An arginine stands out among the alanines on a helical face of 5-carboxymethyl-2-hydroxymuconate isomerase from Cupriavidus, the target of a 124-residue nanobody. All structures and binding effects described here are computed, not measured, however plausible they look.

Target sequence: MPHLITETTRQLADRIDFAQVFAGVHRELAGHGYAQLADLKSRLLVAEVALTGDDPEAGFIVTHLVMTNARPEPVQAAMAAVVLAHTAAAVRQAAFAGNVQVCVLHRLAAQGTYGKTVVVSPGAA

Starting nanobody: DVQLVESGGGLVQPGGSLRLSCAYSGSTLGIIAMDWYRQAPGKERELVAGIGLLSTNYADSTNYADSVKGRFTISRDSAKNTVYLQMNSLKPEDTAVYYCNAVKVTLKGQYDYWGQGTQVTVSS

A model of the two together, with the target as the first chain:
């Protein structure tokens, strides 16, 4: 059950439509069979204070790809590469003036401690 | 590991049209954009047009140099792994070698791949 936790700066969050970025990542991951579309959950967190090195004009986008099951290393790398490519593409389209570091970190949750249930809305179809 | 093959160049009269093609192959996962550049004799290579390749969310992510806006259109056919540059209302100043470029992002870095180029000559 992959979770994407993306952290970035205010300046980048204001210039990039991350809802569209996440939708593209979800479609590609599901299209490769790496995850079911309905199981992918993504969110954006914007830092109140951010700095890259000593350059206040620089930005970053860091995504934690949190997995609940270990995958073969090539599959894990391919999933990380999908996330990295989509976030880099979004920076390119935004034409951000400063340099932007785009990073993906793999995280593995401990087996047997991940819980999930679906709470169905009354009256939903 | 990405191979680019341009085609469609040639000699054309002013006001004419040409369509350039760039077929891309090899290790194509991670290509985020395809661009057309041109280099006229004695000048630096310059960006002409670019297109984003990731998801339908980027299908309209095109950009153009001011000198070609309204005359050139970049497009793609993802089923054929091909990017096109439709060049209309050609002028003598469009004479150049046109290069296809692919921007690929991997876990190891960002890479540019170049084709060999195709000559476009607009002769009055």
């Amino acid at each position: 059950m992959p979770h994407l936790i993306t952290e970035t700066t205010r300046q980048l969050a204001d210039r990039i439509d991350f809802a569209q970025v996440f939708a593209g990542v979800h479609r590609e991951l599901a299209g490769h069979g790496y995850a079911q579309l309905a199981d992918l959950k993504s969110r954006l967190l914007v830092a109140e204070v951010a700095l890259t090195g000593d350059d206040p004009e620089a930005g970053f986008i860091v995504t934690h790809l949190v997995m609940t099951n270990a995958r073969p290393e090539p599959v894990q790398a391919a999933m990380a590469a999908v996330v990295l490519a989509h976030t880099a593409a979004a920076v390119r389209q935004a034409a951000f003036a400063g340099n932007v570091q785009v990073c993906v970190l793999h995280r593995l949750a401990a087996q047997g401690t991940y819980g999930k249930t679906v709470v169905v809305s009354p009256g939903a179809a | 590991d990405v191979q680019l093959v341009e085609s469609g160049g040639g000699l054309v009269q002013p006001g004419g049209s040409l369509r350039l093609s760039c077929a891309y192959s090899g290790s194509t996962l991670g290509i985020i954009a395809m661009d057309w550049y041109r280099q006229a004799p004695g000048k630096e290579r310059e960006l002409v047009a670019g297109i984003g390749l990731l998801s339908t969310n980027y299908a309209d992510s095109t950009n153009y140099a001011d000198s070609v806006k309204g005359r050139f259109t970049i497009s793609r056919d993802s089923a054929k792994n091909t990017v096109y540059l439709q060049m209309n209302s050609l002028k003598p100043e469009d004479t150049a070698v046109y290069y296809c470029n692919a921007v690929k992002v991997t876990l190891k870095g960002q890479y540019d791949y170049w084709g060999q180029g195709t000559q476009v000559t607009v002769s009055s």

Numbering is sequential along each chain and follows no antibody scheme. In the starting model, binder D35 forms a salt bridge with that arginine, target R92, with binder A33 alongside. Binder I32, L54, V105 and L107 cover the target helix from A77 to A89. Binder N57 hydrogen-bonds to target R27, and binder S61 meets target Q93. Each mutant is built on and compared with the reference, the best design so far.

## Mutant 1: L54Y/L107F

Following L54Y/L107F, the nanobody is predicted to bind about as tightly as the starting design. In CDR2, Y54 meets the same target residues as leucine: A85, H86 and A89. In CDR3, F107 keeps target A77 and A80 but loses A81. The larger rings find no new partners, and neither change is kept.

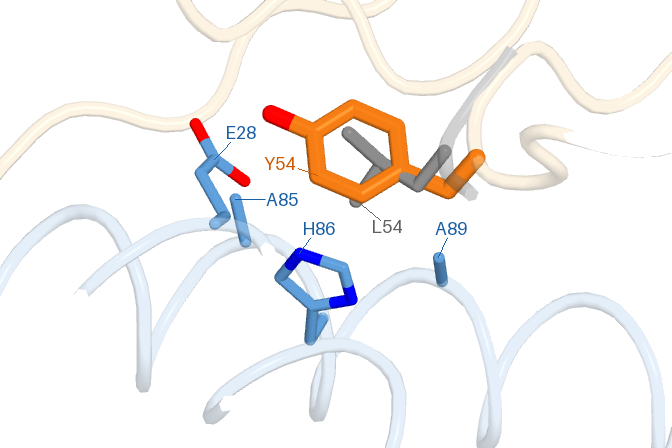
L54Y beside target E28, A85, H86 and A89, with the old side chain gray, the new one orange and target residues blue. Each close-up shows one of several predicted models, with close polar atoms joined by dashes; the description keeps to bonds found in a majority of the models.

## Mutant 2: L29S/L54Y/L107F/K108R

If the binder undergoes L29S/L54Y/L107F/K108R, the complex is expected to form more readily. Both rings contact the target as in mutant 1. Binder S29 gives up leucine's faint contact with target H32, position 108 has no stable partner before or after, and binder V105 loses target A88.

Since the aromatic pair alone is neutral, the gain appears to need L29S, K108R or both, although the contacts do not show why. This mutant becomes the reference.

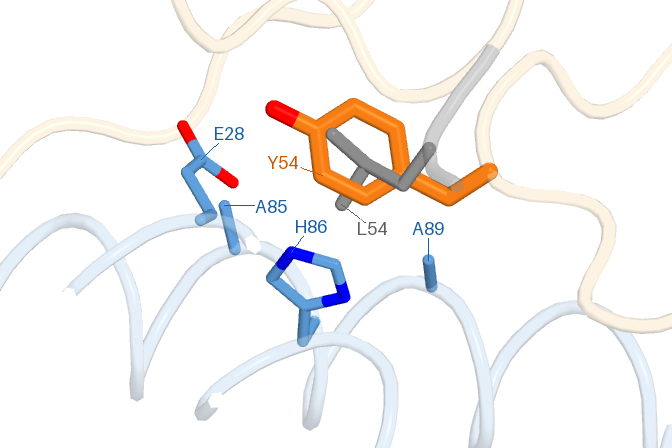
L54Y with target E28, A85, H86 and A89.

## Mutant 3: I32A/T56I

With I32A/T56I, the modelled complex seems far more loosely bound. In the reference, I32 in CDR1 rests against target A85, A88 and A89, and T56 in CDR2 meets target Q20. The mutant cannot be placed reliably. Alanine may be too short to cover that hydrophobic patch, but its effect is not separated from that of T56I.

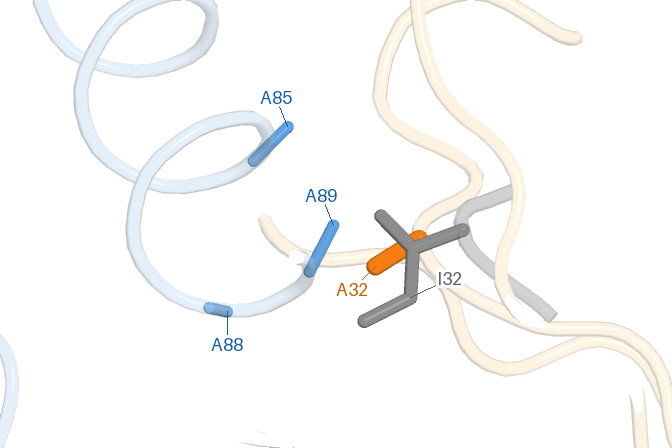
I32A with target A85, A88 and A89.

## Mutant 4: I32Y/Y54Q/F107L

For I32Y/Y54Q/F107L, the prediction is greatly reduced binding. Binder Y32 and L107 keep their predecessors' partners, but Q54 only grazes target A89, A90 and Q93, whereas tyrosine covers A85, H86 and A89. The nanobody shifts, bringing its Y58 against target Q20. Extra bulk at 32 or loss of the ring at 54 could unsettle the fit.

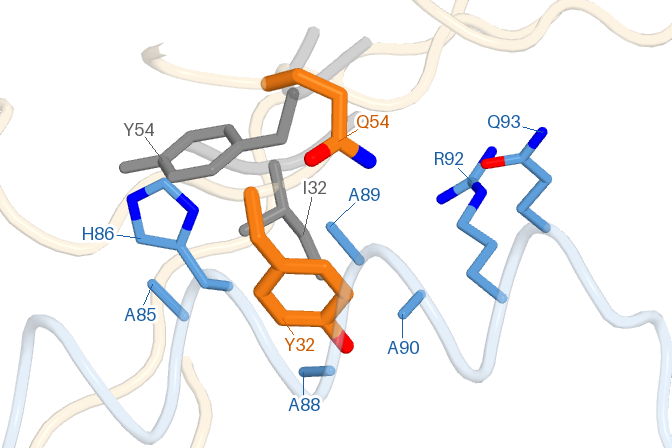
I32Y/Y54Q with target A85, H86, A88, A89, A90, R92 and Q93.

## Mutant 5: I32G/Y54H

The I32G/Y54H mutant is computed to bind much worse. No dependable arrangement emerges, so its contacts are unknown. Glycine removes the side chain covering target A85, A88 and A89, and histidine offers a smaller, more polar ring near target H86. Together they plausibly weaken the middle of the interface.

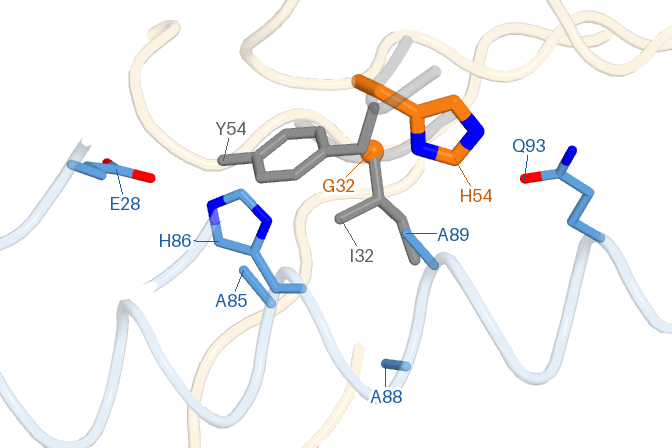
I32G/Y54H laid onto the reference pose, with target E28, A85, H86, A88, A89 and Q93.

## Mutant 6: M34I/Y111H

M34I/Y111H counts as a gain in predicted binding. Neither binder position holds a stable target contact before or after, so the contacts leave this unexplained. Position 34 lies between binder A33 and D35, which both engage target R92, and an indirect effect there is conceivable. Both changes enter the reference.

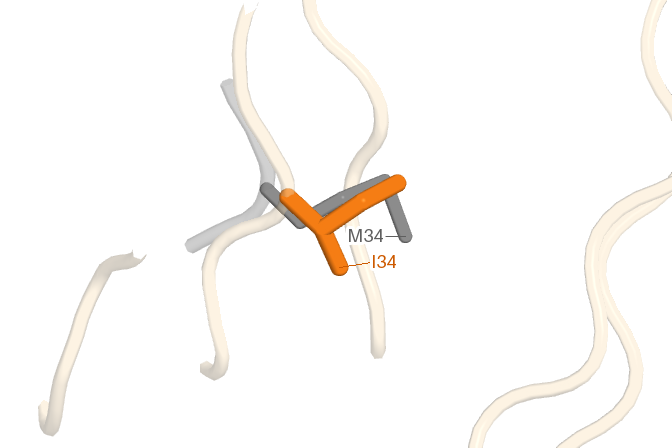
M34I, with no target residue near enough to draw.

## Mutant 7: D35Q/G50F/Y54E/S55A

Following D35Q/G50F/Y54E/S55A, the nanobody is predicted to bind far less tightly, and its placement is uncertain. D35Q removes the charge that pairs with target R92, while G50F adds a large ring near the same arginine. Y54E puts a carboxylate where tyrosine covers a largely nonpolar patch, and S55A alters a marginal contact with target Q93. Any of these could contribute.

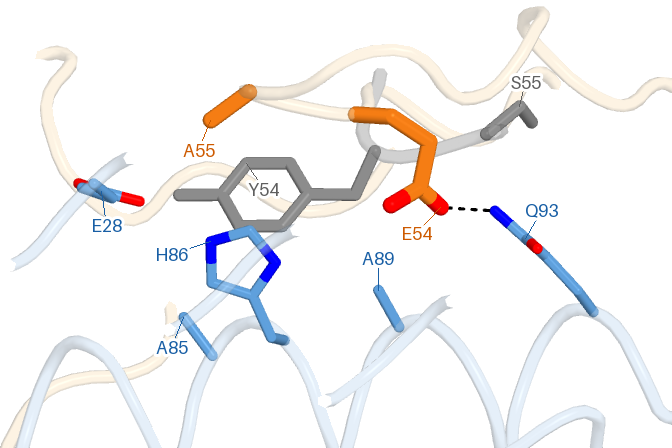
Y54E/S55A with target E28, A85, H86, A89 and Q93.

## Mutant 8: I34M/Y54K/S55G/T56L

If the binder carries I34M/Y54K/S55G/T56L, the complex is expected to form less readily. Binder K54 gains a salt bridge to target E28 and retains H86 and A89, but leaves A85. Binder positions 55 and 56 lose target Q93 and Q20, respectively, and position 34 stays out of contact. The new charge pair apparently fails to offset the lost contacts or the return to methionine.

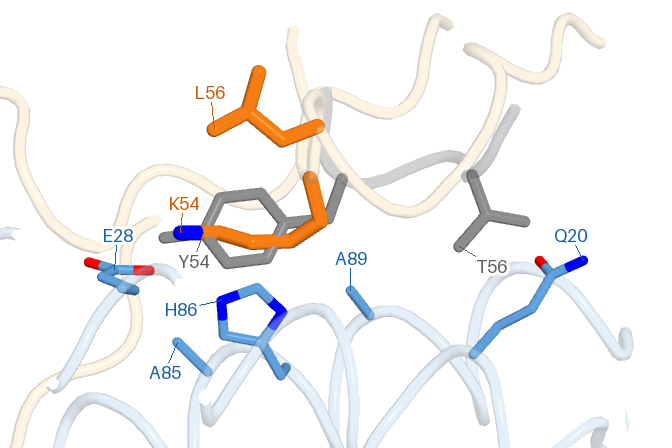
Y54K/T56L with target Q20, E28, A85, H86 and A89.

## Mutant 9: D35E/T106N

With D35E/T106N, the modelled complex seems more loosely bound. Binder E35 preserves the salt bridge, but target R92 now lies against binder I32 and V103 instead of A33. Binder N106, like threonine, only brushes target A81 and L84. The longer acid may hold the arginine less favorably, though T106N could share the cost.

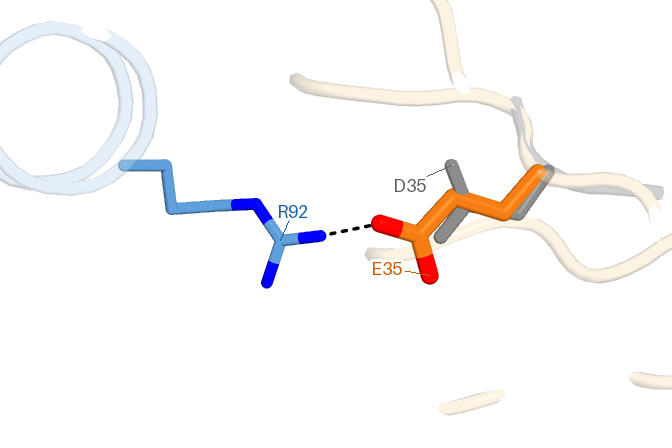
D35E with target R92.

## Mutant 10: G30Y/Y54K/T56L

For G30Y/Y54K/T56L, the prediction is sharply reduced binding. Where glycine skims target A85, binder Y30 meets target A81 and V82 and hydrogen-bonds to the A78 backbone. Binder K54 again trades target A85 for a bridge to E28, binder L56 keeps target Q20, and binder V105 regains target A88. These added contacts do not explain the loss, but Y54K/T56L, shared with mutant 8, is a possible cause.

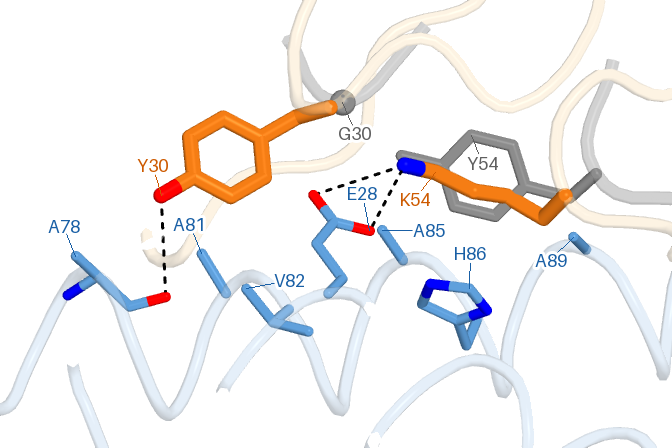
G30Y/Y54K with target E28, A78, A81, V82, A85, H86 and A89.

## Mutant 11: G50D/S55A

The G50D/S55A mutant is computed to bind worse. Before and after, binder position 50 makes only slight contact with target R92, as position 55 does with target Q93. The added aspartate forms no salt bridge, so it may shed water without a compensating interaction.

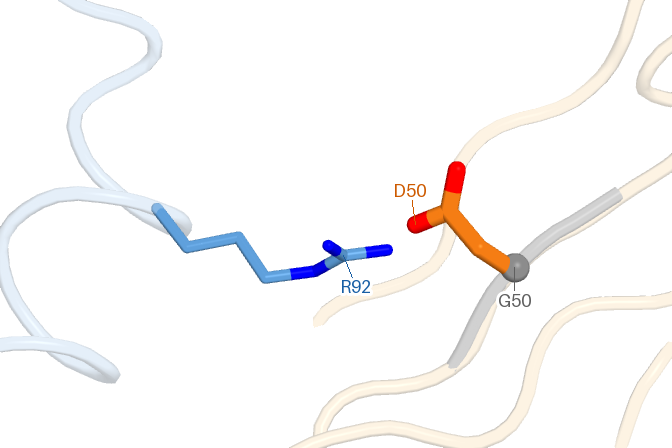
G50D with target R92.

## Mutant 12: G30N/Y54T/S55Q/F107L

G30N/Y54T/S55Q/F107L amounts to a large loss in predicted binding. The nanobody moves, and its T54 keeps none of tyrosine's contacts. Binder N30 settles against target A85, binder Q55 turns from target Q93 to H86, and binder L107 adds target A81. Binder Y58 and V105 pick up target Q20 and A88, respectively. These scattered additions may be a poor substitute for a large side chain at 54.

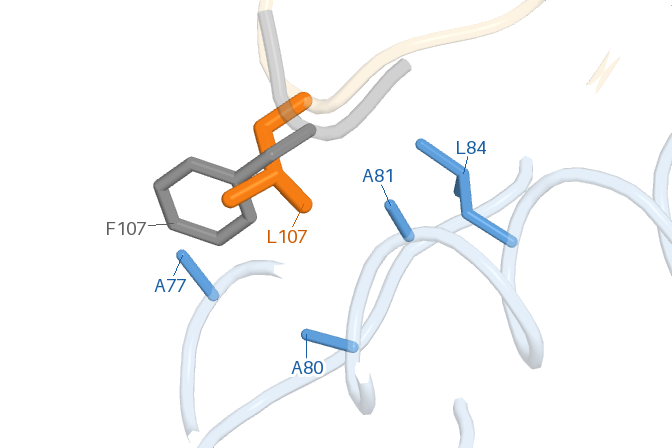
F107L with target A77, A80, A81 and L84.

## Mutant 13: G30A/I51V

Following G30A/I51V, the nanobody is predicted to bind less tightly. Binder A30 loses glycine's light touch on target A85, binder V51 comes just within reach of target R92, and binder V105 gains target A88. Such small differences explain little, although glycine may permit a CDR1 backbone shape that other residues disfavor.

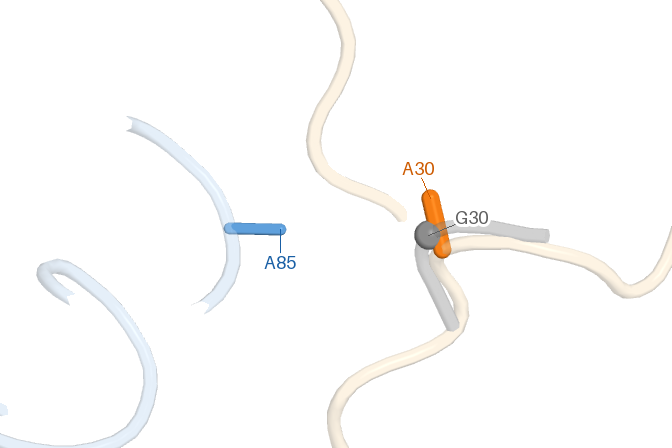
G30A with target A85.

## Mutant 14: S29L/I34V/K104R

If the binder undergoes S29L/I34V/K104R, the complex is expected to form less readily. Binder L29 grazes target H32 as well as E28, which serine already brushes, while binder positions 34 and 104 remain without stable partners. The contacts offer no clear cause, though two changes alter residues introduced in earlier improvements.

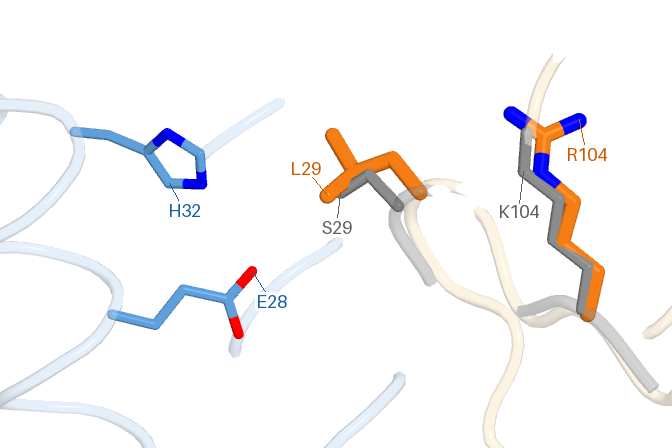
S29L/K104R with target E28 and H32.

## Mutant 15: T28I/Y58D/V105I

With T28I/Y58D/V105I, the modelled complex seems more tightly bound. In CDR3, I105 keeps valine's contacts with target L84 and A85 and extends to A88. Binder positions 28 and 58 have no lasting target contact in either form. The extra carbon at 105 plausibly improves the hydrophobic fit, but no mutant isolates it. All three changes enter the reference.

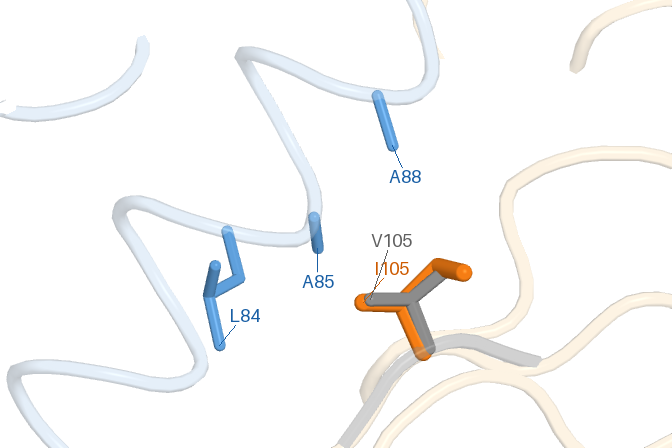
V105I with target L84, A85 and A88.

## Mutant 16: D35Y/I105W

For D35Y/I105W, the prediction is greatly reduced binding, with no trustworthy model of the complex. Tyrosine cannot reproduce the salt bridge to target R92, and tryptophan may be too bulky for the space isoleucine fills over target L84, A85 and A88. Either could account for the loss.

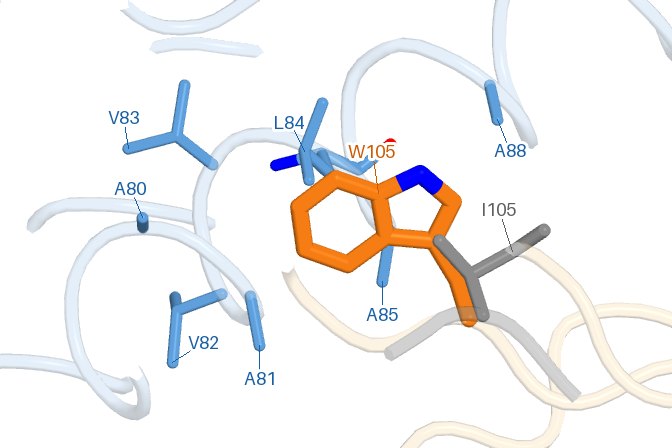
I105W laid onto the reference pose, with target A80 through A85 and A88.

## Mutant 17: G30R/G50S/S55E

The G30R/G50S/S55E mutant is computed to bind worse. Both glycines give way to fuller contacts: binder R30 forms a salt bridge with target E28 and lies along A81 and A85, while binder S50 hydrogen-bonds to target R92. Binder I32 also meets that arginine, and binder E55, like serine, skims target Q93. The contacts do not explain the decline, though lost glycine flexibility might.

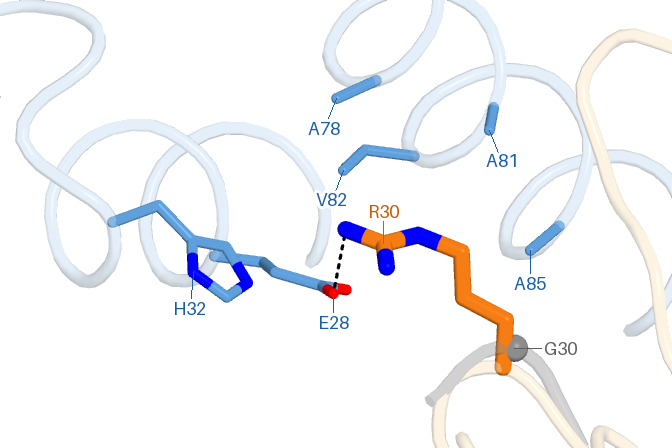
G30R with target E28, H32, A78, A81, V82 and A85.

## Final design and target preferences

Mutant 15 is the best design overall and is predicted to bind far better than the start, through a confidently modelled interface. It carries T28I/L29S/M34I/L54Y/Y58D/V105I/L107F/K108R/Y111H.

Final sequence: DVQLVESGGGLVQPGGSLRLSCAYSGSISGIIAIDWYRQAPGKERELVAGIGLYSTNDADSTNYADSVKGRFTISRDSAKNTVYLQMNSLKPEDTAVYYCNAVKITFRGQHDYWGQGTQVTVSS

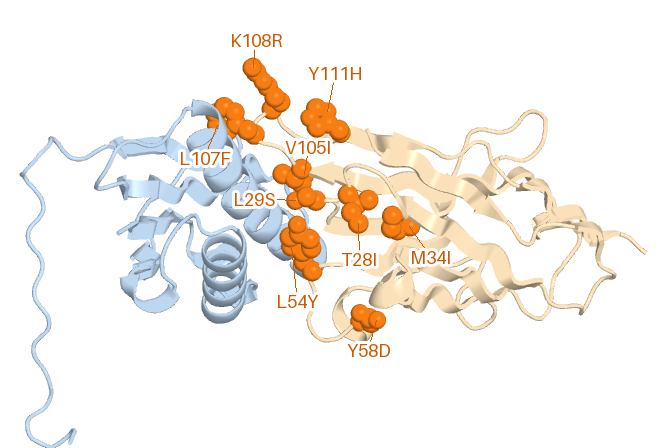
The final complex, with the target pale blue, the binder pale orange and side chains that differ from the start as orange spheres.

The predictions favor a binder that covers the alanine-rich helix with well-fitted hydrophobic side chains and pairs target R92 with a short acid, binder D35, supported by A33. Medium-sized aliphatic residues suit binder positions 32 and 105, where isoleucines together span target L84, A85, A88 and A89. Binder Y54 covers target A85, H86 and A89, and binder F107 covers target A77 and A80, although leucines at both positions do about as well in the starting background.

Mutants fare worse in prediction when they replace binder D35, shrink or enlarge I32, put tryptophan at 105, put a charged or smaller polar residue at 54, or replace G30 or G50. These changes all occur alongside others, so their individual costs are inferred. Extra salt bridges to target E28 accompany no predicted gain, whereas changes outside the contact surface can help. The favored design preserves the hydrophobic fit and the aspartate–arginine pair ahead of adding polar contacts around them.